Antibody Fv design against a glucose-family PTS IIA component

The target was the IIA component of a glucose-subfamily phosphotransferase system (PTS) from Bacillota, a type of protein that relays phosphate during sugar uptake.

Target sequence: MFGFGKKEKEIYAPVDGELIQINQVNDPVFSTKAMGEGFAIDPSNGKIFSPIKGTVTSIFPTKHAIGLVDKDGLEVLIHIGIDTVELAGEGFELLVAEGAKVKPSTPLVKVDLDYLAEKGKEATTMIVFPNLKEKKLSIHPGVVEAAATIGTLE

Starting Fv: VH: QVQLVQSGAEVKKPGASVKVSCRASGYTPQFSLDSWVRQAPGQGLEWMGWINRRNGNTDYSQKLQGRVTMTTDTSTNTVYMELRTLQSDDTAVYYCARLEFSLSELRKSNYSLVWGQGTTVTVSS VL: DVVMTQSPLSLPVTLGQPASISCRSSQSRNSKRREGALNWFQQGPGQSPRRLIYKLSKRDSGVPDRFSGSGSGTDFTLKISRVEAEDVGVYYCMQDIESKQTFGGGTKVEIK

Computed backbone of the complex, before any changes:
């Protein structure tokens, strides 16, 4: 009946690296989309920025995962590396706290990529949207730089 | 400790539909991905599709696209698989399988996978 | 179409001896990234399947340490170091490929 203009949300690269589809991640919790739709980046450096404008809702005690929410209630989970919970926080330096307001230019955490490699951990960083329902994620795989637009929701 | 209990056996004629239920008894996980897998007599496992209970998203095997629909009822912790336009080669045991976890379980590296007991669907004239 | 090819299709084994089952993915693109999506399942006679191995090489809860998974790229192996009578059944590999789950054709393990 009536058409509504629905504003697309821009999604930004959280880190420099190679953007891949979530189904290419070497962890079945992510690759089967059990955590929802998303994407991943194989990082070329350890500076992780926010993929959205929003608020930090949670930081895991082991610093490898950060939860965010935007103004519309879109949930975002950033999971840094594969099985990196086992590092017990080593190799991660938090730059934000829970409740912080963030935007694509806001650094969240520094990751020691050499340390992860030394411990045999893949640094592949997953960005997932656990409550994404009716919206479609459109991403542009390839080499990306942090804070660059890499796709849209809807 | 979660158990998946599937609905009982069905006998159908060609052209009919079947709707199989899969109900979890026990704790409701924060996240789950529920798959349906079938096995024709004497054959291997064939993946049919999955449904994400949190957001309702689905993906179906290409072979079954257009004939299968998966839905969820979160209030009863139940997932449904409906297969339409049945033919004799749809005769199989139909399994649901749930991959479940919570964010707290990520610290334990625990990916729980539980299977239902199976539902026999026989399609014969 | 992507297929997972298992060999052998039938594996008669002697109690107490090792056994080895191979699985190959036909999809070579990005194959290193998908190693962690490799699983192994066992199905005993008249039973539902159960997962033995996930994430290429991690044993599921309650799986004896005589089972081990390995591999790289497109080639994967399930090993049983010492076969026991309870190990009879059909073994399936499965890999998550482009959000779809693809099972191998199965390997039937029988005691000689």
């Amino acid at each position: 009946m009536f058409g509504f203009g629905k504003k697309e949300k821009e999604i930004y690269a959280p880190v420099d690296g190679e953007l891949i589809q979530i189904n290419q991640v070497n962890d079945p919790v992510f690759s089967t989309k059990a955590m929802g739709e998303g994407f991943a980046i194989d990082p070329s450096n350890g500076k992780i920025f926010s993929p959205i404008k929003g608020t930090v809702t949670s930081i895991f005690p082991t610093k490898h995962a950060i939860g965010l929410v935007d103004k519309d209630g879109l949930e975002v989970l950033i999971h840094i590396g594969i099985d990196t919970v086992e590092l017990a926080g080593e190799g991660f330096e938090l730059l934000v706290a829970e409740g912080a307001k963030v935007k694509p230019s806001t650094p969240l955490v520094k990751v020691d990529l050499d340390y992860l490699a030394e411990k045999g951990k893949e640094a592949t960083t997953m960005i997932v949207f656990p409550n994404l329902k009716e919206k479609k994620l459109s991403i542009h795989p390839g080499v990306v730089e942090a804070a660059a637009t890499i796709g849209t929701l809807e | 400790q979660v158990q998946l209990v599937q609905s009982g056996a069905e006998v159908k004629k060609p052209g009919a539909s079947v709707k199989v239920s899969c109900r979890a008894s026990g704790y409701t996980p924060q996240f789950s991905l529920d798959s349906w897998v079938r096995q024709a007599p004497g054959q291997g496992l064939e993946w049919m599709g999955w449904i994400n209970r949190r957001n309702g998203n689905t993906d179906y095997s290409q072979k079954l696209q257009g004939r299968v629909t998966m839905t969820t009822d979160t209030s009863t912790n139940t997932v449904y698989m409906e297969l339409r336009t049945l033919q004799s080669d749809d005769t199989a045991v139909y399994y649901c399988a749930r991959l479940e976890f919570s964010l707290s379980e990520l610290r334990k590296s625990n990916y729980s996978l539980v299977w239902g007991q199976g539902t026999t669907v026989t399609v014969s004239s | 179409d992507v297929v997972m090819t298992q060999s052998p299709l039938s594996l008669p084994v002697t109690l107490g001896q090792p056994a080895s089952i191979s699985c190959r993915s036909s999809q070579s693109r990005n194959s290193k990234r998908r190693e962690g999506a490799l699983n192994w399942f066992q199905q005993g006679p008249g039973q539902s399947p159960r997962r033995l191995i996930y994430k290429l090489s991690k044993r599921d809860s309650g799986v004896p340490d005589r089972f081990s998974g390995s591999g790289s790229g497109t080639d994967f192996t399930l090993k049983i170091s010492r076969v026991e009578a309870e190990d009879v059944g059909v073994y399936y590999c499965m890999q998550d490929i482009e959000s779809k789950q693809t099972f191998g054709g199965g390997t039937k393990v029988e005691i000689k």

The site comprised a stretch of loop and helix from N23 to G36, a neighbouring surface formed by F60, H64, H79 and V85, and residues including E18, D42, D83, E86 and P130. Target residues have no prefix, while H: and L: mark the binder's heavy and light chains, each numbered sequentially. All structures and outcomes were computed from models of the interface rather than measured.

1. The first variant combined H:F31L and L:G36A. H:F31 had rested against M35 and P130, and the backbone of L:G36 had hydrogen-bonded to N26. The pair underperformed the starting design in silico and was dropped. In a shifted pose, the leucine made no lasting contact and the alanine lay against N26 without the bond. Lost contacts, including those from H:N52 to K33 and H:F101 to M35, may have outweighed the few gained.

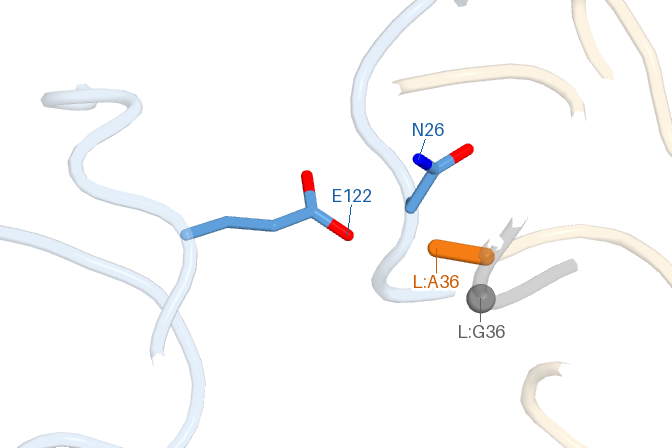
L:G36A near N26 and E122, with the old binder overlaid on the new pose, the old side chain in gray, the new in orange and target residues in blue. The close-ups each come from a single predicted structure, whose polar contacts are dashed; a bond that most other predictions lack is treated as absent in the text.

2. H:N52F was paired with L:N30S. H:N52 had hydrogen-bonded to the K33 backbone, whereas L:N30 only grazed Q24. The variant ranked far lower and was discarded. It could not be placed reliably on the target. Phenylalanine is bulky and cannot make that side-chain bond, so it was the likelier cause, though it was not tested alone.

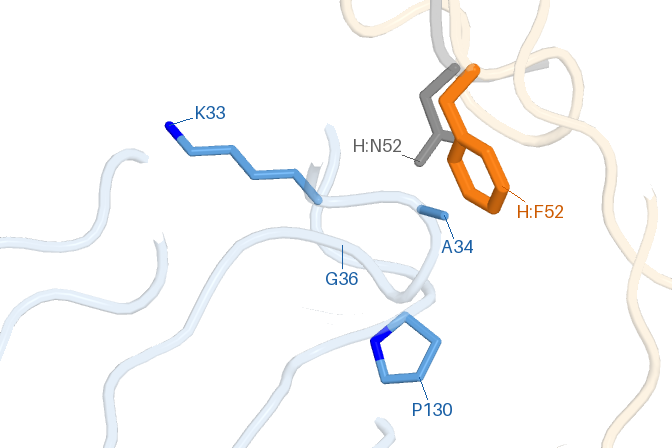
H:N52F near K33, A34, G36 and P130, with the variant overlaid on the earlier pose.

3. L:K58L replaced a CDR-L2 lysine that formed salt bridges with D83 and E86. The predicted effect was neutral, and the lysine stayed. Leucine did not engage the target, suggesting that these bridges added little net benefit, as is common for exposed ion pairs.

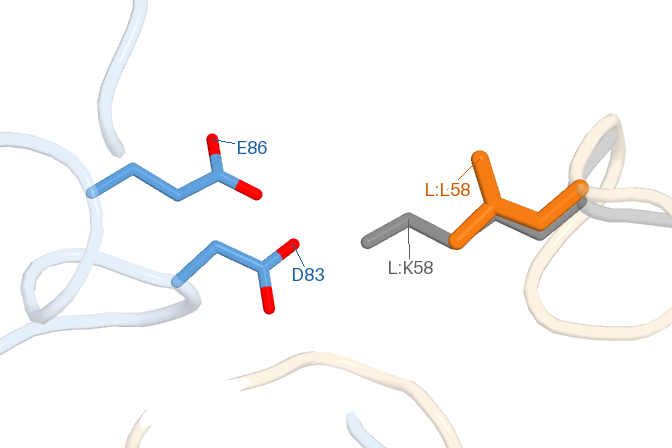
L:K58L beside D83 and E86.

4. H:N57D and L:N30F changed two peripheral asparagines, the first brushing E37, L132 and K133 and the second Q24. Predicted binding was weaker, so neither was kept. Neither new residue held a contact, leaving the cause unclear.

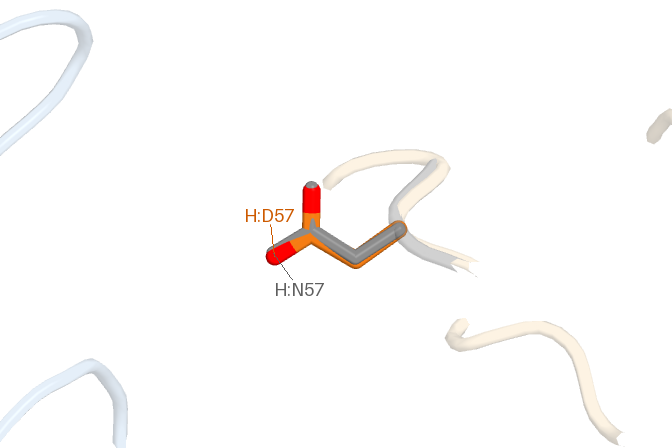
H:N57D, with the old binder overlaid on the new pose and no target residue close enough to draw.

5. H:N55S shortened a CDR-H2 side chain that lightly touched G36, P130, L132 and K133. It ranked lower and was set aside. Serine had no stable contact, so the longer asparagine may have been useful for reaching this edge of the site.

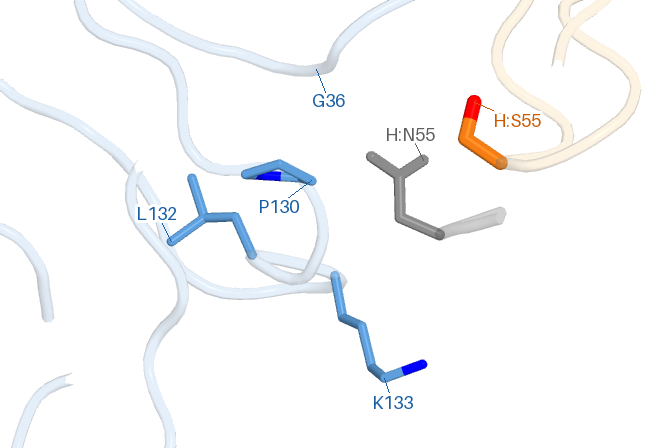
H:N55S near G36, P130, L132 and K133.

6. H:L33Y and H:L99F introduced two aromatic rings. H:L33 had sat against T32 and A34, while H:L99 had no consistent partner. The predicted effect was strongly negative, and the starting design remained the best design so far. No dependable binding pose emerged. Crowding was a plausible reason, but this variant could not assign it to either ring.

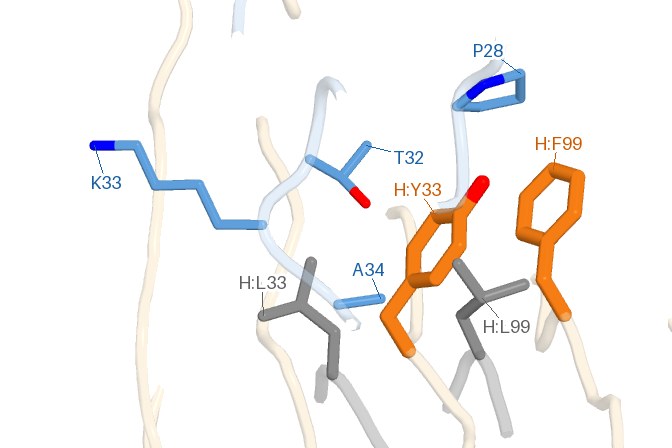
H:L33Y and H:L99F near P28, T32, K33 and A34.

7. H:R54E reversed the charge of a CDR-H2 residue that just reached P130. The ranking was about the same, and the replacement was not adopted. Glutamate found no partner, and the pose moved. Gains around D27 and P28 may have balanced losses at K33 and M35.

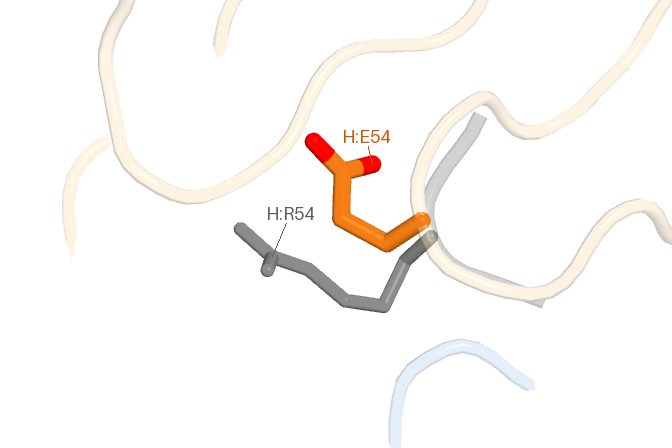
H:R54E, with the old binder overlaid on the new pose and no target residue within drawing range.

8. L:N30Y put a large ring in place of the asparagine that skimmed Q24. Predicted binding was essentially unchanged, so asparagine was retained. The tyrosine did not settle against the target, which probably explained its lack of effect.

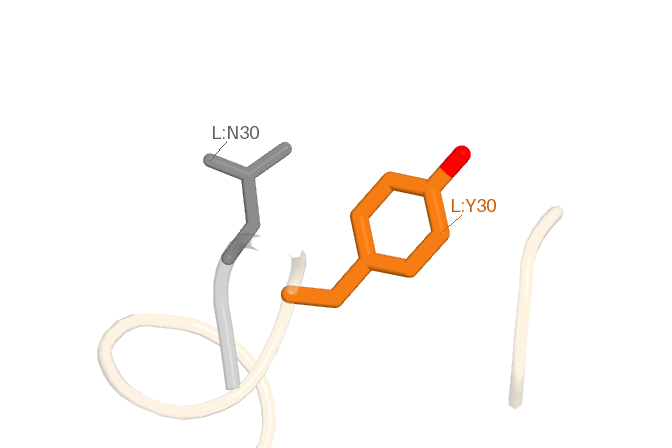
L:N30Y, with the old binder overlaid on the new pose and no target residue near enough to show.

9. H:F31Y added a hydroxyl to the ring that met M35 and P130, and L:A37L enlarged a CDR-L1 residue that scarcely reached N26. This variant outperformed the starting design in silico and became the best design so far. The tyrosine kept only M35, while the leucine spread across N26, D27 and P28. That extra buried surface was the likelier source of the gain, although the replacements were not separated.

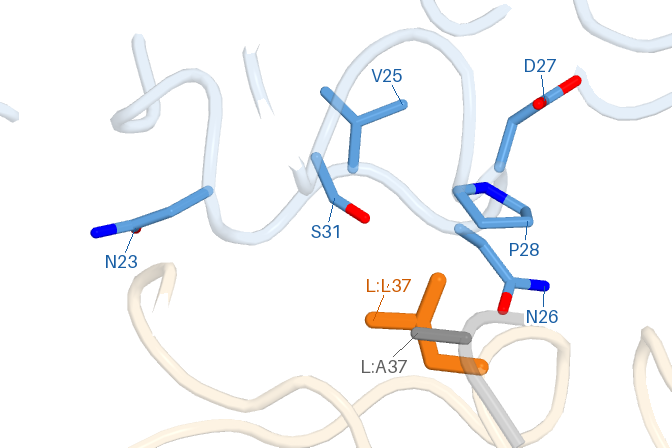
L:A37L among N23, V25, N26, D27, P28 and S31.

10. L:G36I placed a branched side chain where glycine's backbone bonded to N26. It ranked level with the best design so far and was not carried forward. Isoleucine made no lasting contact, and L:L37 lost D27. The bond to N26 therefore appeared dispensable in this design.

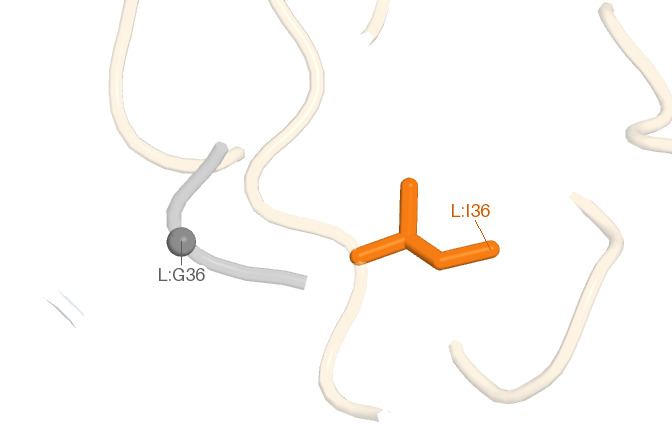
L:G36I, with the old binder overlaid on the new pose and no target residue close enough to draw.

11. L:S99G removed a CDR-L3 side chain in faint contact with N23, S31 and K33. The predicted effect was positive, and the replacement was kept. Glycine was similarly marginal, grazing N23, S31 and T32. The contacts did not explain the gain, though greater loop flexibility might have helped.

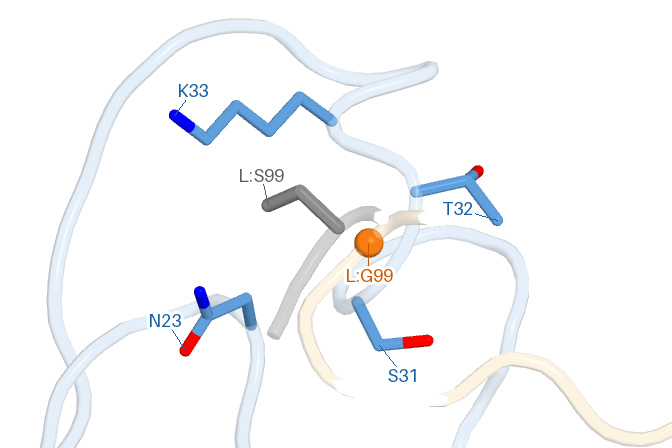
L:S99G near N23, S31, T32 and K33.

12. H:W50G removed a ring lying against T32 and K33, while L:K58R changed the lysine bridging D83 and E86. Predicted binding was stronger, and both were carried forward. Glycine left the target untouched, and arginine kept both bridges despite nearing the like charge of K121. H:N55 gained a hydrogen bond to the P130 backbone, and H:L106 met E86. Removing the ring may have let CDR-H2 settle closer, but neither replacement was tested alone.

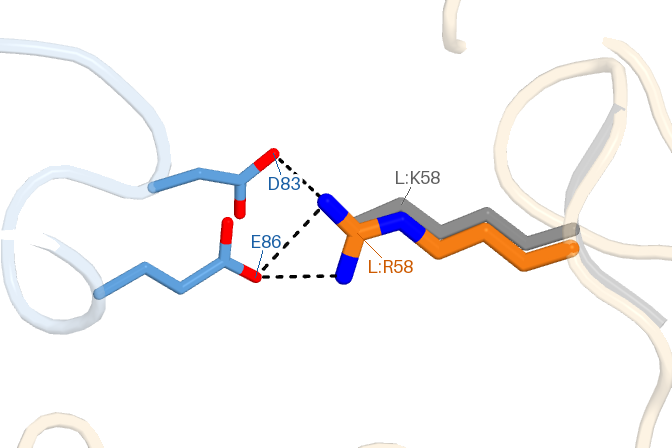
L:K58R beside D83 and E86.

13. L:N30I gave the position bordering Q24 a branched, nonpolar side chain. It underperformed in silico and was rejected. Isoleucine did not engage the target. H:L33 lost A34, and H:N55 and H:N57 lost their bonds to the backbones of P130 and L132. Since tyrosine had been tolerated here earlier, an indirect effect on loop shape seemed more likely than a need for asparagine.

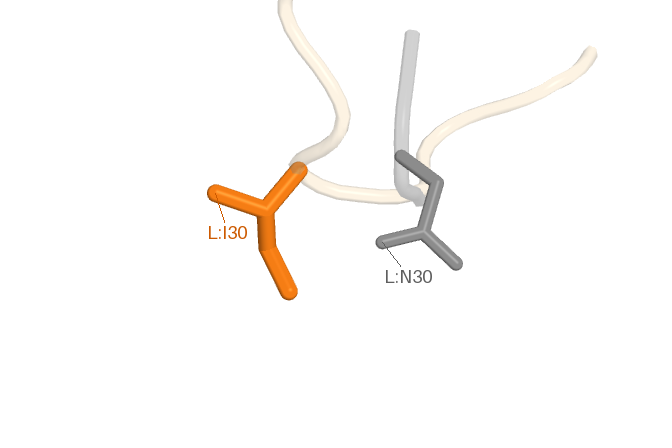
L:N30I, with the old binder overlaid on the new pose and no target residue within drawing range.

14. H:L103I was combined with L:R34D. The CDR-H3 leucine had nestled among F30, M35, F60 and H79, its backbone bonding to H64, while L:R34 only brushed N26. The variant ranked much lower and was dropped. Isoleucine retained only F60, aspartate had no partner, and the bonds to P130 and L132 disappeared. Branching nearer the backbone probably fitted the pocket poorly, although the charge reversal near an acidic surface could also have contributed.

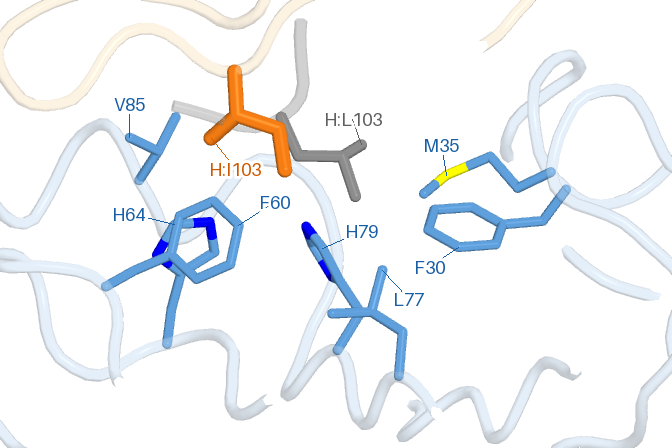
H:L103I among F30, M35, F60, H64, L77, H79 and V85.

15. L:K55A truncated the CDR-L2 lysine that formed salt bridges with D27 and D83. Predicted binding was far weaker, so the lysine stayed. Alanine merely grazed N26. Although L:R33 gained a bridge to E122, H:L103 lost H64 and H79, and H:S104 lost F60. Unlike the lysine at L:58, this one appeared to anchor the wider interface.

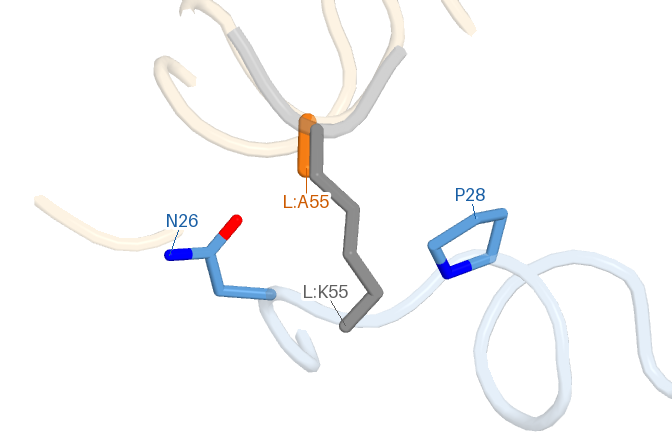
L:K55A near N26 and P28, with the old binder overlaid on the new pose.

16. H:L99F, this time alone, enlarged a CDR-H3 residue that by now lightly touched V29. It ranked higher and was kept. The ring covered P28, V29 and A34, and H:Y111 gained D27, apparently outweighing the loss of the H:L33 contact with A34 and the H:N55 bond to P130. This pointed to H:L33Y as the problem in variant 6, although the surrounding design had since changed.

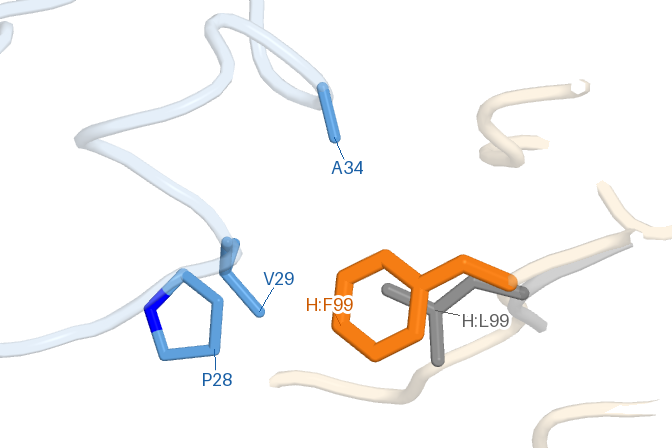
H:L99F beside P28, V29 and A34.

The best design overall was variant 16, carrying H:F31Y, H:W50G, H:L99F, L:A37L, L:K58R and L:S99G. It ranked far higher than the starting design, and its interface was predicted with confidence.

Final Fv: VH: QVQLVQSGAEVKKPGASVKVSCRASGYTPQYSLDSWVRQAPGQGLEWMGGINRRNGNTDYSQKLQGRVTMTTDTSTNTVYMELRTLQSDDTAVYYCARFEFSLSELRKSNYSLVWGQGTTVTVSS VL: DVVMTQSPLSLPVTLGQPASISCRSSQSRNSKRREGLLNWFQQGPGQSPRRLIYKLSRRDSGVPDRFSGSGSGTDFTLKISRVEAEDVGVYYCMQDIEGKQTFGGGTKVEIK

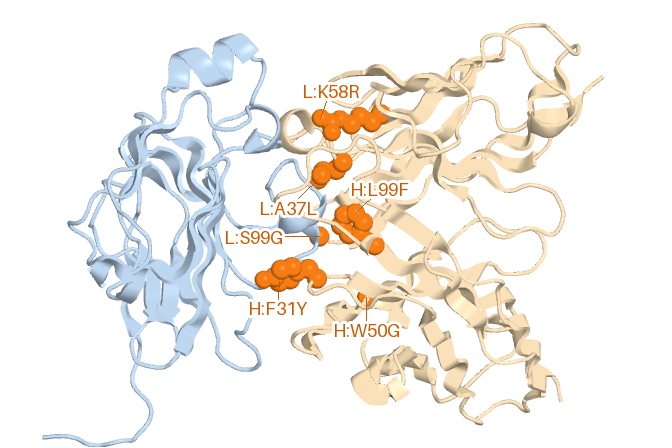
The final complex, with the target in pale blue, the binder in pale orange and side chains that differ from the start as orange spheres.

The predictions favored nonpolar coverage of P28, V29, A34 and M35, supplied by phenylalanine at H:99, leucine at L:37 and the rings at H:31, H:101 and H:111. They also favored leucine at H:103 against M35, F60 and H79, and lysine at L:55 between D27 and D83. L:R33 bridged E18 and D42 in the final model but was never varied, while the charge at L:58 seemed optional. In CDR-H2, asparagines at H:52, H:55 and H:57 suited the target's exposed backbone. Glycine was present at H:50 and L:99 in the best design, though only the latter was tested alone. The clearest replacements to avoid were alanine at L:55, serine at H:55 and isoleucine at L:30. Paired replacements also argued, less firmly, against aromatic rings at H:33 or H:52, isoleucine at H:103 and aspartate at L:34.